User: A methionine on one helix of the Alicyclobacillus competence protein ComFB meets both helices of a 67-residue minibinder. How should I read changes to this interface?

The target is: MLVNVTELLVRHAMSEMEWRRRLPCDCEQCRDDVMALALNQLSPRYVSTDRGEAYVKAQYMNSQLQMDIVRELAVSLQRVANNPRHTGS

The starting binder is: SEEEREEAIKQLEEFLKEMEKEFKENIKEAKEEGFSEEQIELMAPFYKVFVSLNIEIYLDILEELDQ

Predicted complex (target, then binder):
Amino acid sequence: MLVNVTELLVRHAMSEMEWRRRLPCDCEQCRDDVMALALNQLSPRYVSTDRGEAYVKAQYMNSQLQMDIVRELAVSLQRVANNPRHTGS
Amino acid sequence: SEEEREEAIKQLEEFLKEMEKEFKENIKEAKEEGFSEEQIELMAPFYKVFVSLNIEIYLDILEELDQ
């Protein structure tokens, strides 16, 4: 199976719910909007999962990619917080 | 063994120190790019998630390799 490590790391960061308190809305749409904005600014990193679980896990420990994701999620979270779609603004 | 476990923990601590250094550099770069203080504060929750993830993965890999 082919996976995008960038997407998986973004999804993992968003699985913690502390960031939700920073949004005026705690809905799935806002979460998806934050992830979409961030992913569209990040480079994909595709790997095959048939190389083994340890190999795929080692690809996750990319601290430079993690730092890039931290920055993009912070930008995206603020943009969604300032202009949530469900209010029609 | 206990000695191997202690050495592995020490290596993980060194990795986390380097990761924190990278995070401080990431904050410095964000400020240079014009990030607001509010945006900078939003970086911390995501960084902490990745710290926890790296600890988990590191320990899983060491367990698999020690077997």

Reply: That residue is target Met67. The binder's second helix also lies along a largely nonpolar patch that includes target Leu9, Ala13, Val70 and Leu73. All structures and outcomes here are computed predictions, with no experimental check. Substitutions are always in the binder, and each mutant is built on and compared with the running best.

User: What does p.Gln39Asp/p.Glu41Gln do?

Reply: It is expected to make little difference, so the starting design stays. In the second helix, Asp39 still rests against target Gln78 but loses the glutamine's hydrogen bond to it. Position 41 gives up only a marginal contact with target Arg22.

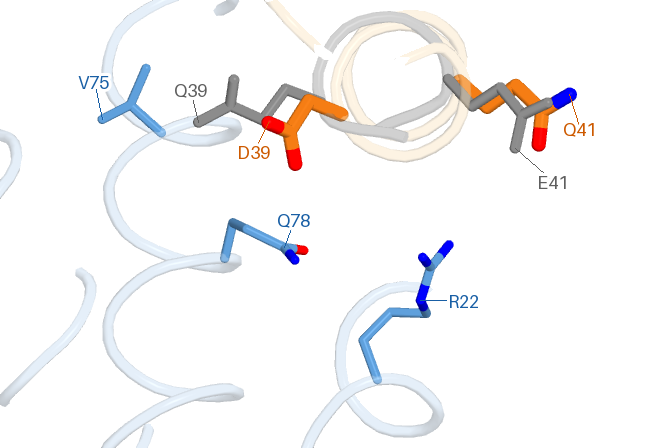
The p.Gln39Asp/p.Glu41Gln site, with old side chains gray, new ones orange, and target Arg22, Val75 and Gln78 blue. Each close-up shows one of several predicted models, with close polar atoms joined by dashes; the discussion ignores those that don't recur across predictions.

User: And p.Phe15Tyr/p.Glu38Asp/p.Val49Tyr/p.Tyr58Glu?

Reply: This is a predicted loss. Tyr15, in the first helix, adds a hydrogen bond to the backbone of target Met61, but Glu58 nearly abandons that methionine. Tyr49 trades target Glu16 for Ala13, and binder Leu53 leaves target His12. Lost packing may outweigh the new bond.

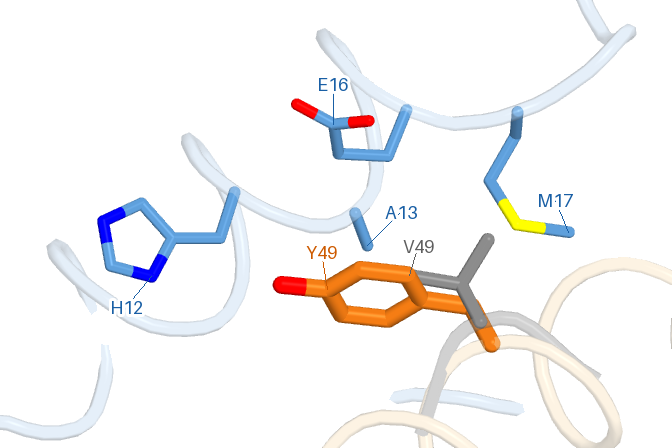
The p.Val49Tyr site beside target His12, Ala13, Glu16 and Met17.

User: How does p.Ala30Ile/p.Glu33Met/p.Glu41Met/p.Phe50Val fare?

Reply: It is expected to hurt badly. The binder can no longer be placed reliably, so its new contacts are unknown. In the running best, Phe50 reaches from the second helix to target Leu9, Ala13, Gln66, Ile69 and Val70, while the other three only graze the target. That makes the missing ring the likeliest cause.

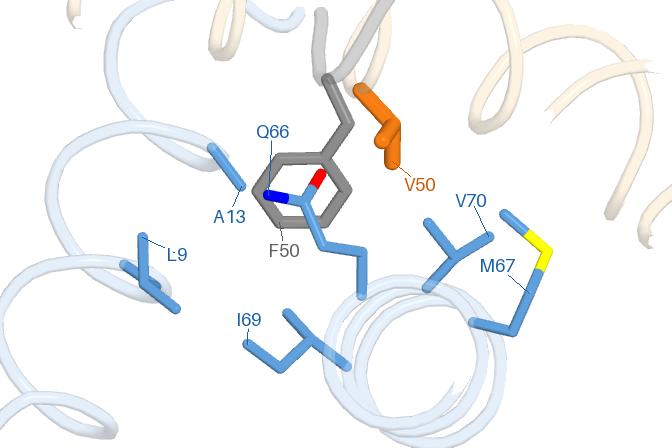
The p.Phe50Val site with target Leu9, Ala13, Gln66, Ile69 and Val70.

User: What about p.Leu53Met/p.Tyr58Trp/p.Glu64Asp?

Reply: No real change is predicted. Late in the second helix, Met53 keeps target His12 and adds Leu9 and Tyr60, Trp58 stays on target Met61, and Asp64 withdraws from the like-charged target Glu53. These contacts look favorable and do not explain the flat result.

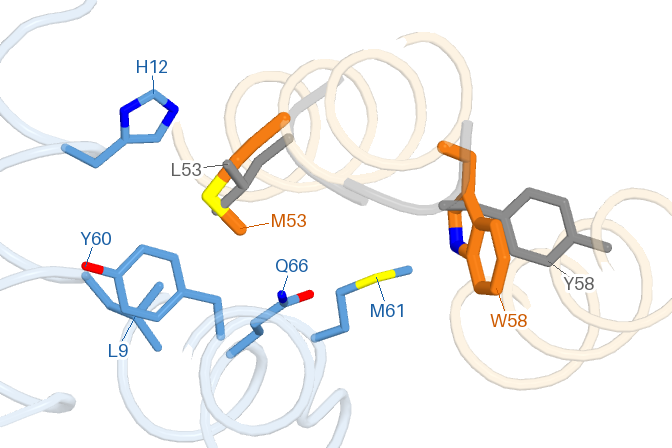
The p.Leu53Met/p.Tyr58Trp pair near target Leu9, His12, Tyr60 and Met61.

User: What happens with p.Gln39Met/p.Pro45Glu?

Reply: The pair is expected to help and becomes the running best. Met39 exchanges a hydrogen bond to target Gln78 for packing against both Val75 and Gln78. Where proline made no lasting contact, Glu45 lies against target Met17 and forms a salt bridge with Arg22. Removing proline may also steady the second helix, though neither substitution is tested alone.

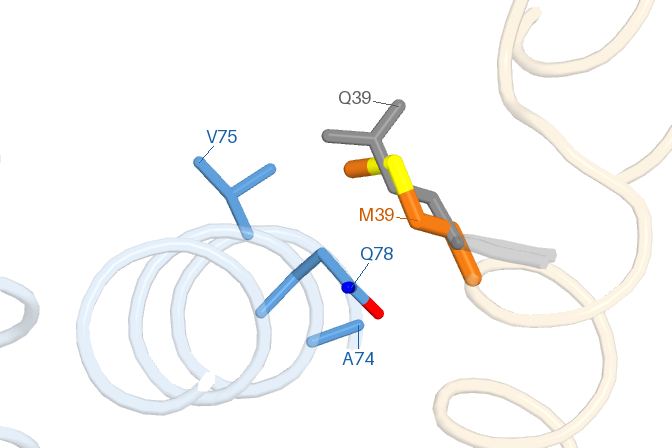
The p.Gln39Met site beside target Ala74, Val75 and Gln78.

User: And p.Glu22Arg/p.Leu42Gly?

Reply: The prediction is level, and neither is kept. Binder Arg22, in the first helix, retains the hydrogen bond to target Ser63 and adds one to Gln64. Gly42 loses the leucine's packing against target Arg22, Ala74 and Leu77, so the effects may cancel.

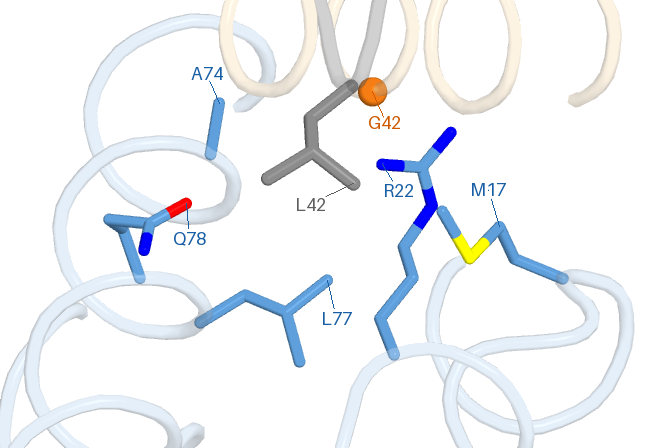
The p.Leu42Gly site with target Arg22, Ala74 and Leu77.

User: What comes of p.Phe23Ile/p.Ala30Trp/p.Tyr47Thr/p.Glu64Phe?

Reply: A large predicted loss. Trp30 and Thr47 touch target Met67, but positions 19 and 23 let go of it, and binder Glu33 and Phe35 lose target Arg71. Phe64 finds target Arg51. Removing two aromatic rings from around the methionine plausibly disturbs the fit of both helices.

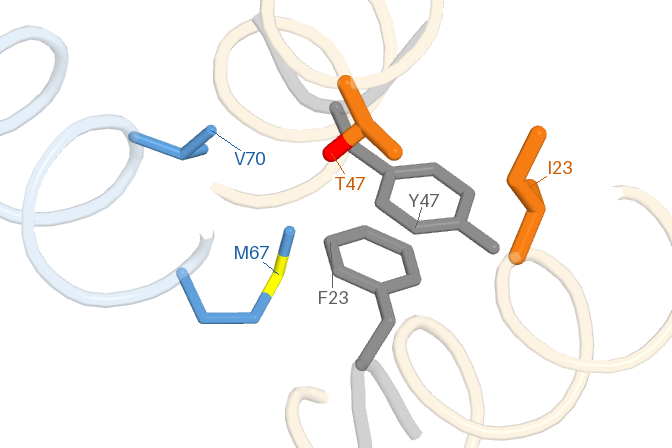
The p.Phe23Ile/p.Tyr47Thr pair by target Met67 and Val70.

User: How about p.Glu38Asn/p.Glu45Asn/p.Phe50Ser?

Reply: This mutant is expected to hurt. Ser50 offers a hydrogen bond to target Gln66 in place of broad nonpolar packing, and uncharged Asn45 loses the salt bridge to target Arg22. A new hydrogen bond from Asn38 to target Gln78 apparently cannot compensate.

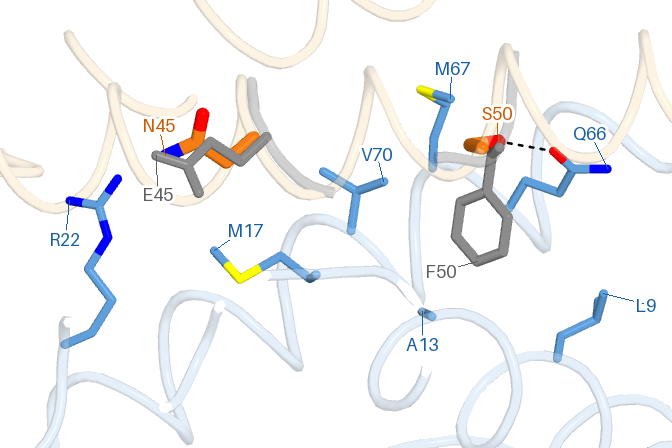
The p.Glu45Asn/p.Phe50Ser pair with target Met17, Arg22, Gln66 and Val70.

User: And p.Met19Ile/p.Glu22Thr/p.Tyr47Met/p.Val49Ile?

Reply: Neither gain nor loss is predicted, so the running best stands. Ile19, Thr22 and Met47 all contact target Met67, and Ile49 adds target Ala13. Binder Glu18 takes over the hydrogen bond to target Ser63. The methionine seems to accept different nonpolar neighbors.

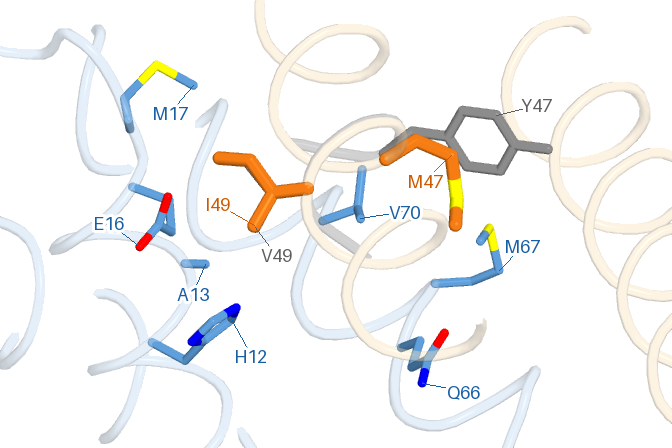
The p.Tyr47Met/p.Val49Ile pair near target Ala13, Met17, Met67 and Val70.

User: What does p.Glu22Asp/p.Met39His/p.Phe50Leu/p.Asp60Glu give?

Reply: It comes out about even and is not carried forward. Asp22 still bonds to target Ser63, and His39 shifts from target Gln78 toward Ala74. Yet Leu50 retains only target Gln66, and Glu60 loses the salt bridge to target Lys57. The contacts do not explain this tolerance, though leucine may preserve enough nonpolar bulk.

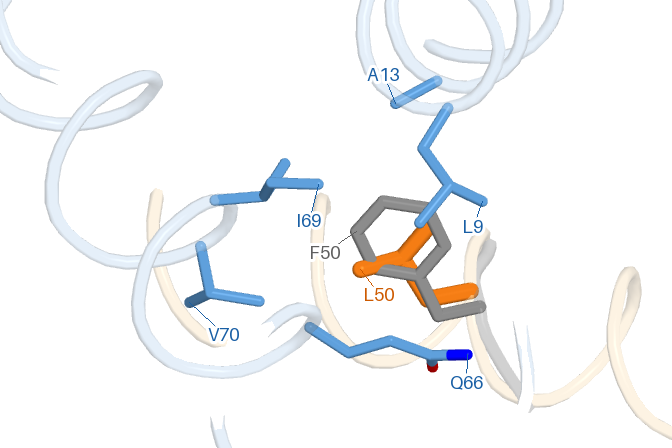
The p.Phe50Leu site with target Leu9, Ala13, Gln66, Ile69 and Val70.

User: What about p.Phe46Tyr/p.Tyr58Leu?

Reply: The expected effect is neutral, leaving the running best alone. Midway along the second helix, Tyr46 keeps the phenylalanine's contacts with target Ala13, Met14, Met17, Val70 and Leu73, missing only Leu77. Leu58 leaves target Met61, suggesting that this contact is dispensable.

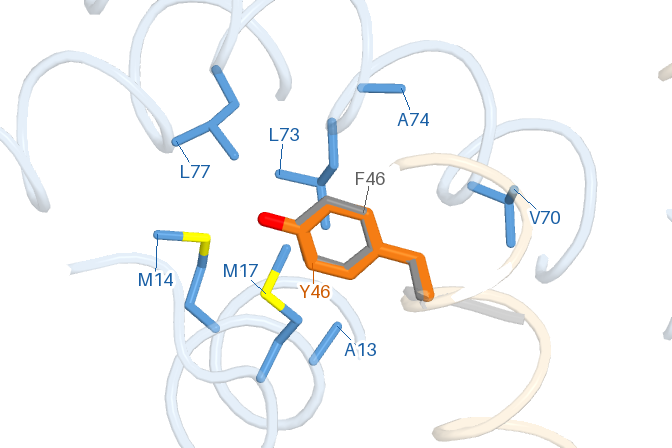
The p.Phe46Tyr site among target Ala13, Met14, Met17, Val70 and Leu73.

User: How does p.Glu22Gln/p.Glu32Lys/p.Leu42Val do?

Reply: It brings a predicted gain, and all three are carried forward. Gln22 keeps the hydrogen bond to target Ser63, Lys32 stays off the interface, and Val42 adds target Met17 to the leucine's partners. Salt bridges appear from binder Glu38, Glu45 and Glu64 to target Arg22, Arg21 and Lys57, respectively, so the benefit may come from a small overall resettling.

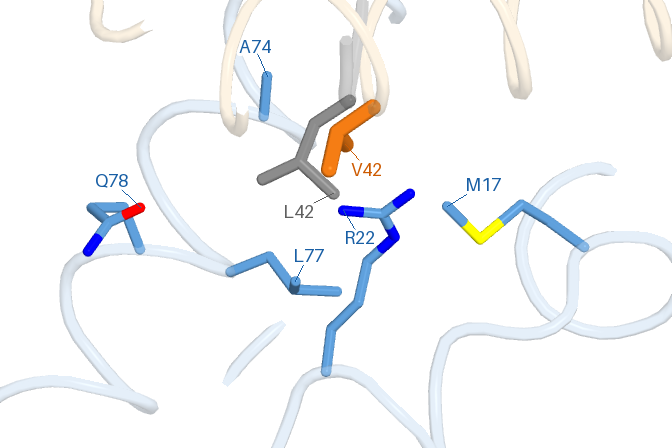
The p.Leu42Val site beside target Met17, Arg22, Ala74 and Leu77.

User: And p.Phe46Tyr/p.Ile57Tyr/p.Asp60Glu?

Reply: Together they are expected to hurt. Tyr46 keeps its packing and Glu60 its salt bridge, but Tyr57 loses the isoleucine's contact with target Met61, which binder Asn54 also leaves. Since the other two substitutions appear in neutral mutants, suspicion falls on the bulky ring at 57.

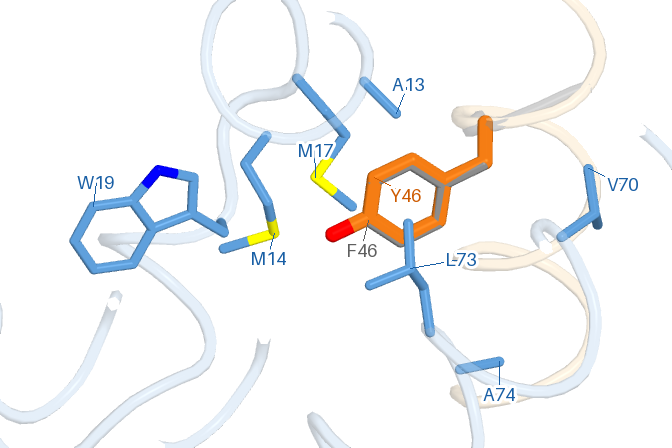
The p.Phe46Tyr site with target Met14, Met17, Trp19, Val70 and Leu73.

User: What happens with p.Ala8Val/p.Glu18Lys/p.Phe46Val/p.Ile61Met?

Reply: This set is expected to help, making it the running best. Val46 keeps target Met17, Val70 and Leu73 while releasing Ala13 and Met14; the other three have little or no target contact. Binder Gln22 and Asn26 gain contacts with target Met67, and binder Met39 with target Ala74. A smaller residue at 46 may let the helices seat differently, but its share is not isolated.

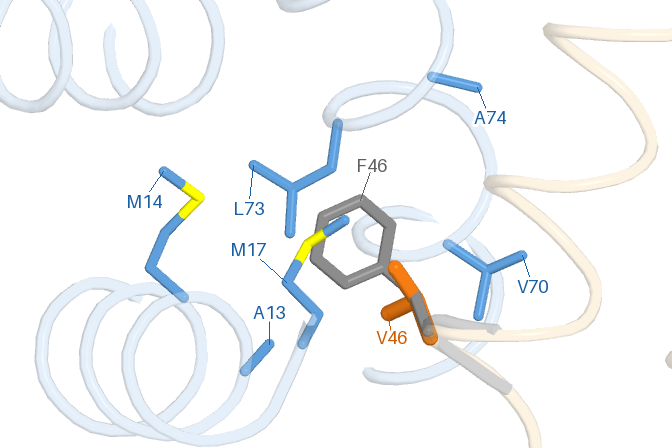
The p.Phe46Val site near target Met17, Val70 and Leu73.

User: How about p.Gln22Tyr/p.Glu41Trp?

Reply: A loss is predicted. Tyr22 lies against target Ser63 and Met67 without the glutamine's hydrogen bond. Trp41 replaces a salt bridge to target Arg22 with packing, and binder Val42 and Glu45 lose that arginine too. The rings seem poor replacements for these polar pairings.

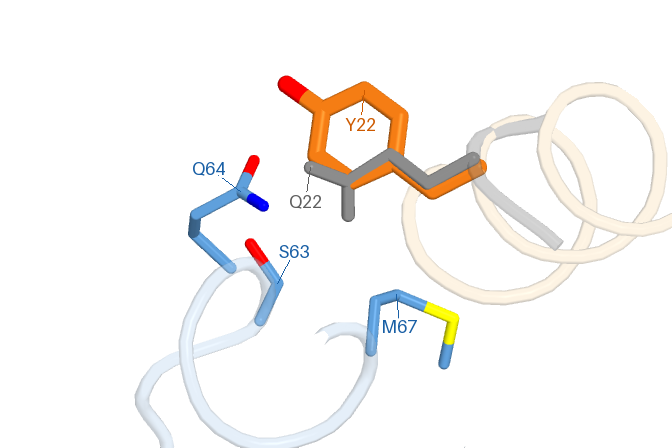
The p.Gln22Tyr site by target Ser63, Gln64 and Met67.

User: And p.Phe15Trp/p.Glu41Asn/p.Glu45Arg/p.Tyr58Trp?

Reply: That combination is expected to hurt. Both tryptophans preserve the old contacts, but Asn41 and Arg45 forfeit the salt bridges to target Arg22. Although Arg45 bonds to the backbone of target Glu16, it brings positive charge near an arginine, which is probably unfavorable.

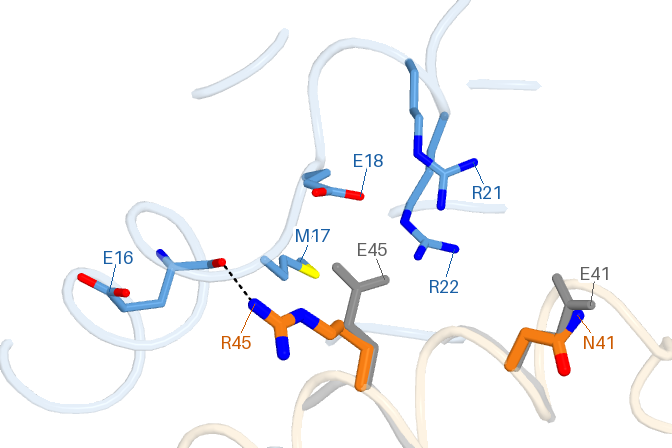
The p.Glu41Asn/p.Glu45Arg pair with target Glu16, Met17, Glu18, Arg21 and Arg22.

User: What does p.Met19Ser/p.Gln22Phe/p.Phe35Leu do?

Reply: The predicted loss is large. Ser19 no longer reaches target Met67, Phe22 cannot hydrogen-bond to target Ser63, and Leu35, in the connecting loop, largely leaves target Arg71 and Val75. Binder Asn26 also loses its bond to the target Met67 backbone. Several supports seem to fail together.

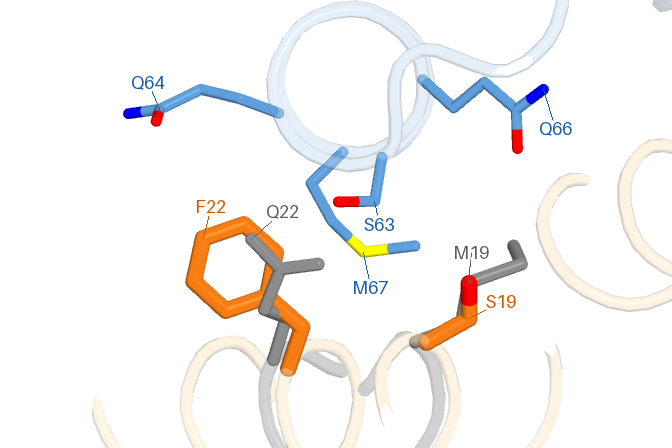
The p.Met19Ser/p.Gln22Phe pair beside target Ser63, Gln64, Gln66 and Met67.

User: What about p.Met39Thr/p.Met43Phe/p.Leu53Tyr?

Reply: It is expected to hurt. Phe43 and Tyr53 touch more of the target than their predecessors, but the short Thr39 loses target Val75 and Gln78, and binder Asn26 loses its hydrogen bond. The added bulk may shift the binder rather than improve its fit.

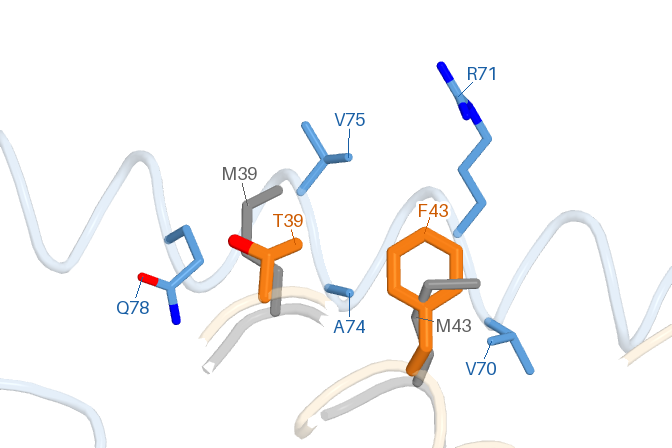
The p.Met39Thr/p.Met43Phe pair near target Val70, Arg71, Ala74, Val75 and Gln78.

User: And p.Phe15Gln/p.Gln22Asn/p.Val42Ile/p.Met43Gln?

Reply: The result is a predicted loss. Gln15 swaps aromatic packing for a hydrogen bond to the target Met61 backbone, Asn22 loses target Ser63, and Gln43 puts a polar side chain against target Val70. Ile42 keeps the valine's partners. Weaker nonpolar coverage is one plausible cause.

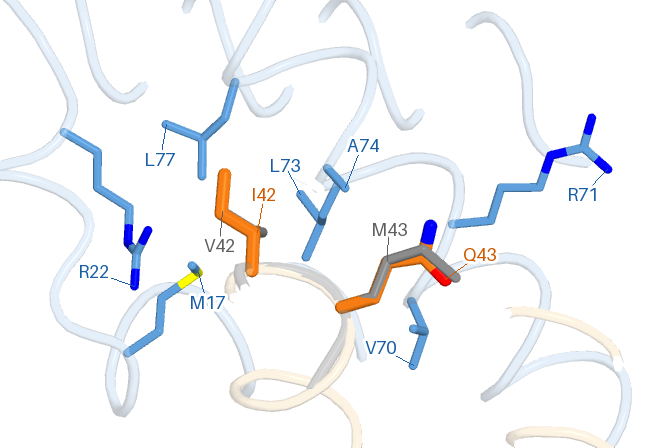
The p.Val42Ile/p.Met43Gln pair with target Arg22, Val70, Arg71, Ala74 and Leu77.

User: Which design is best overall, and what does this target want?

Reply: The best, a large predicted gain over the start, carries p.Ala8Val/p.Glu18Lys/p.Glu22Gln/p.Glu32Lys/p.Gln39Met/p.Leu42Val/p.Pro45Glu/p.Phe46Val/p.Ile61Met, and its interface is modelled with confidence.

Its sequence is: SEEEREEVIKQLEEFLKKMEKQFKENIKEAKKEGFSEEMIEVMAEVYKVFVSLNIEIYLDMLEELDQ

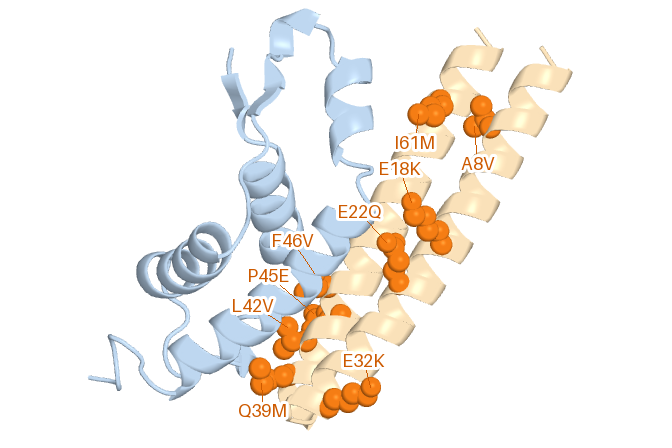
The final complex, with the target pale blue, the binder pale orange and side chains that differ from the start as orange spheres.

The predictions favor a nonpolar center: binder Met19, Phe23 and Tyr47 around target Met67, binder Phe15 and Ile57 on target Met61, and a large hydrophobic residue at 50, where leucine is tolerated in place of phenylalanine. Methionine suits 39 and 43, valine suffices at 42 and 46, and Phe35 covers target Arg71 and Val75.

At the edges, they favor glutamates at 41 and 45 facing target Arg22, with hydrogen bonds from binder Gln22 to target Ser63 and from binder Asn26 to the target Met67 backbone. They disfavor mutants with small residues at 50, aromatic rings at 22, no acid at 45, or less cover around target Met67. Because every mutant combines substitutions, each of these preferences remains an inference.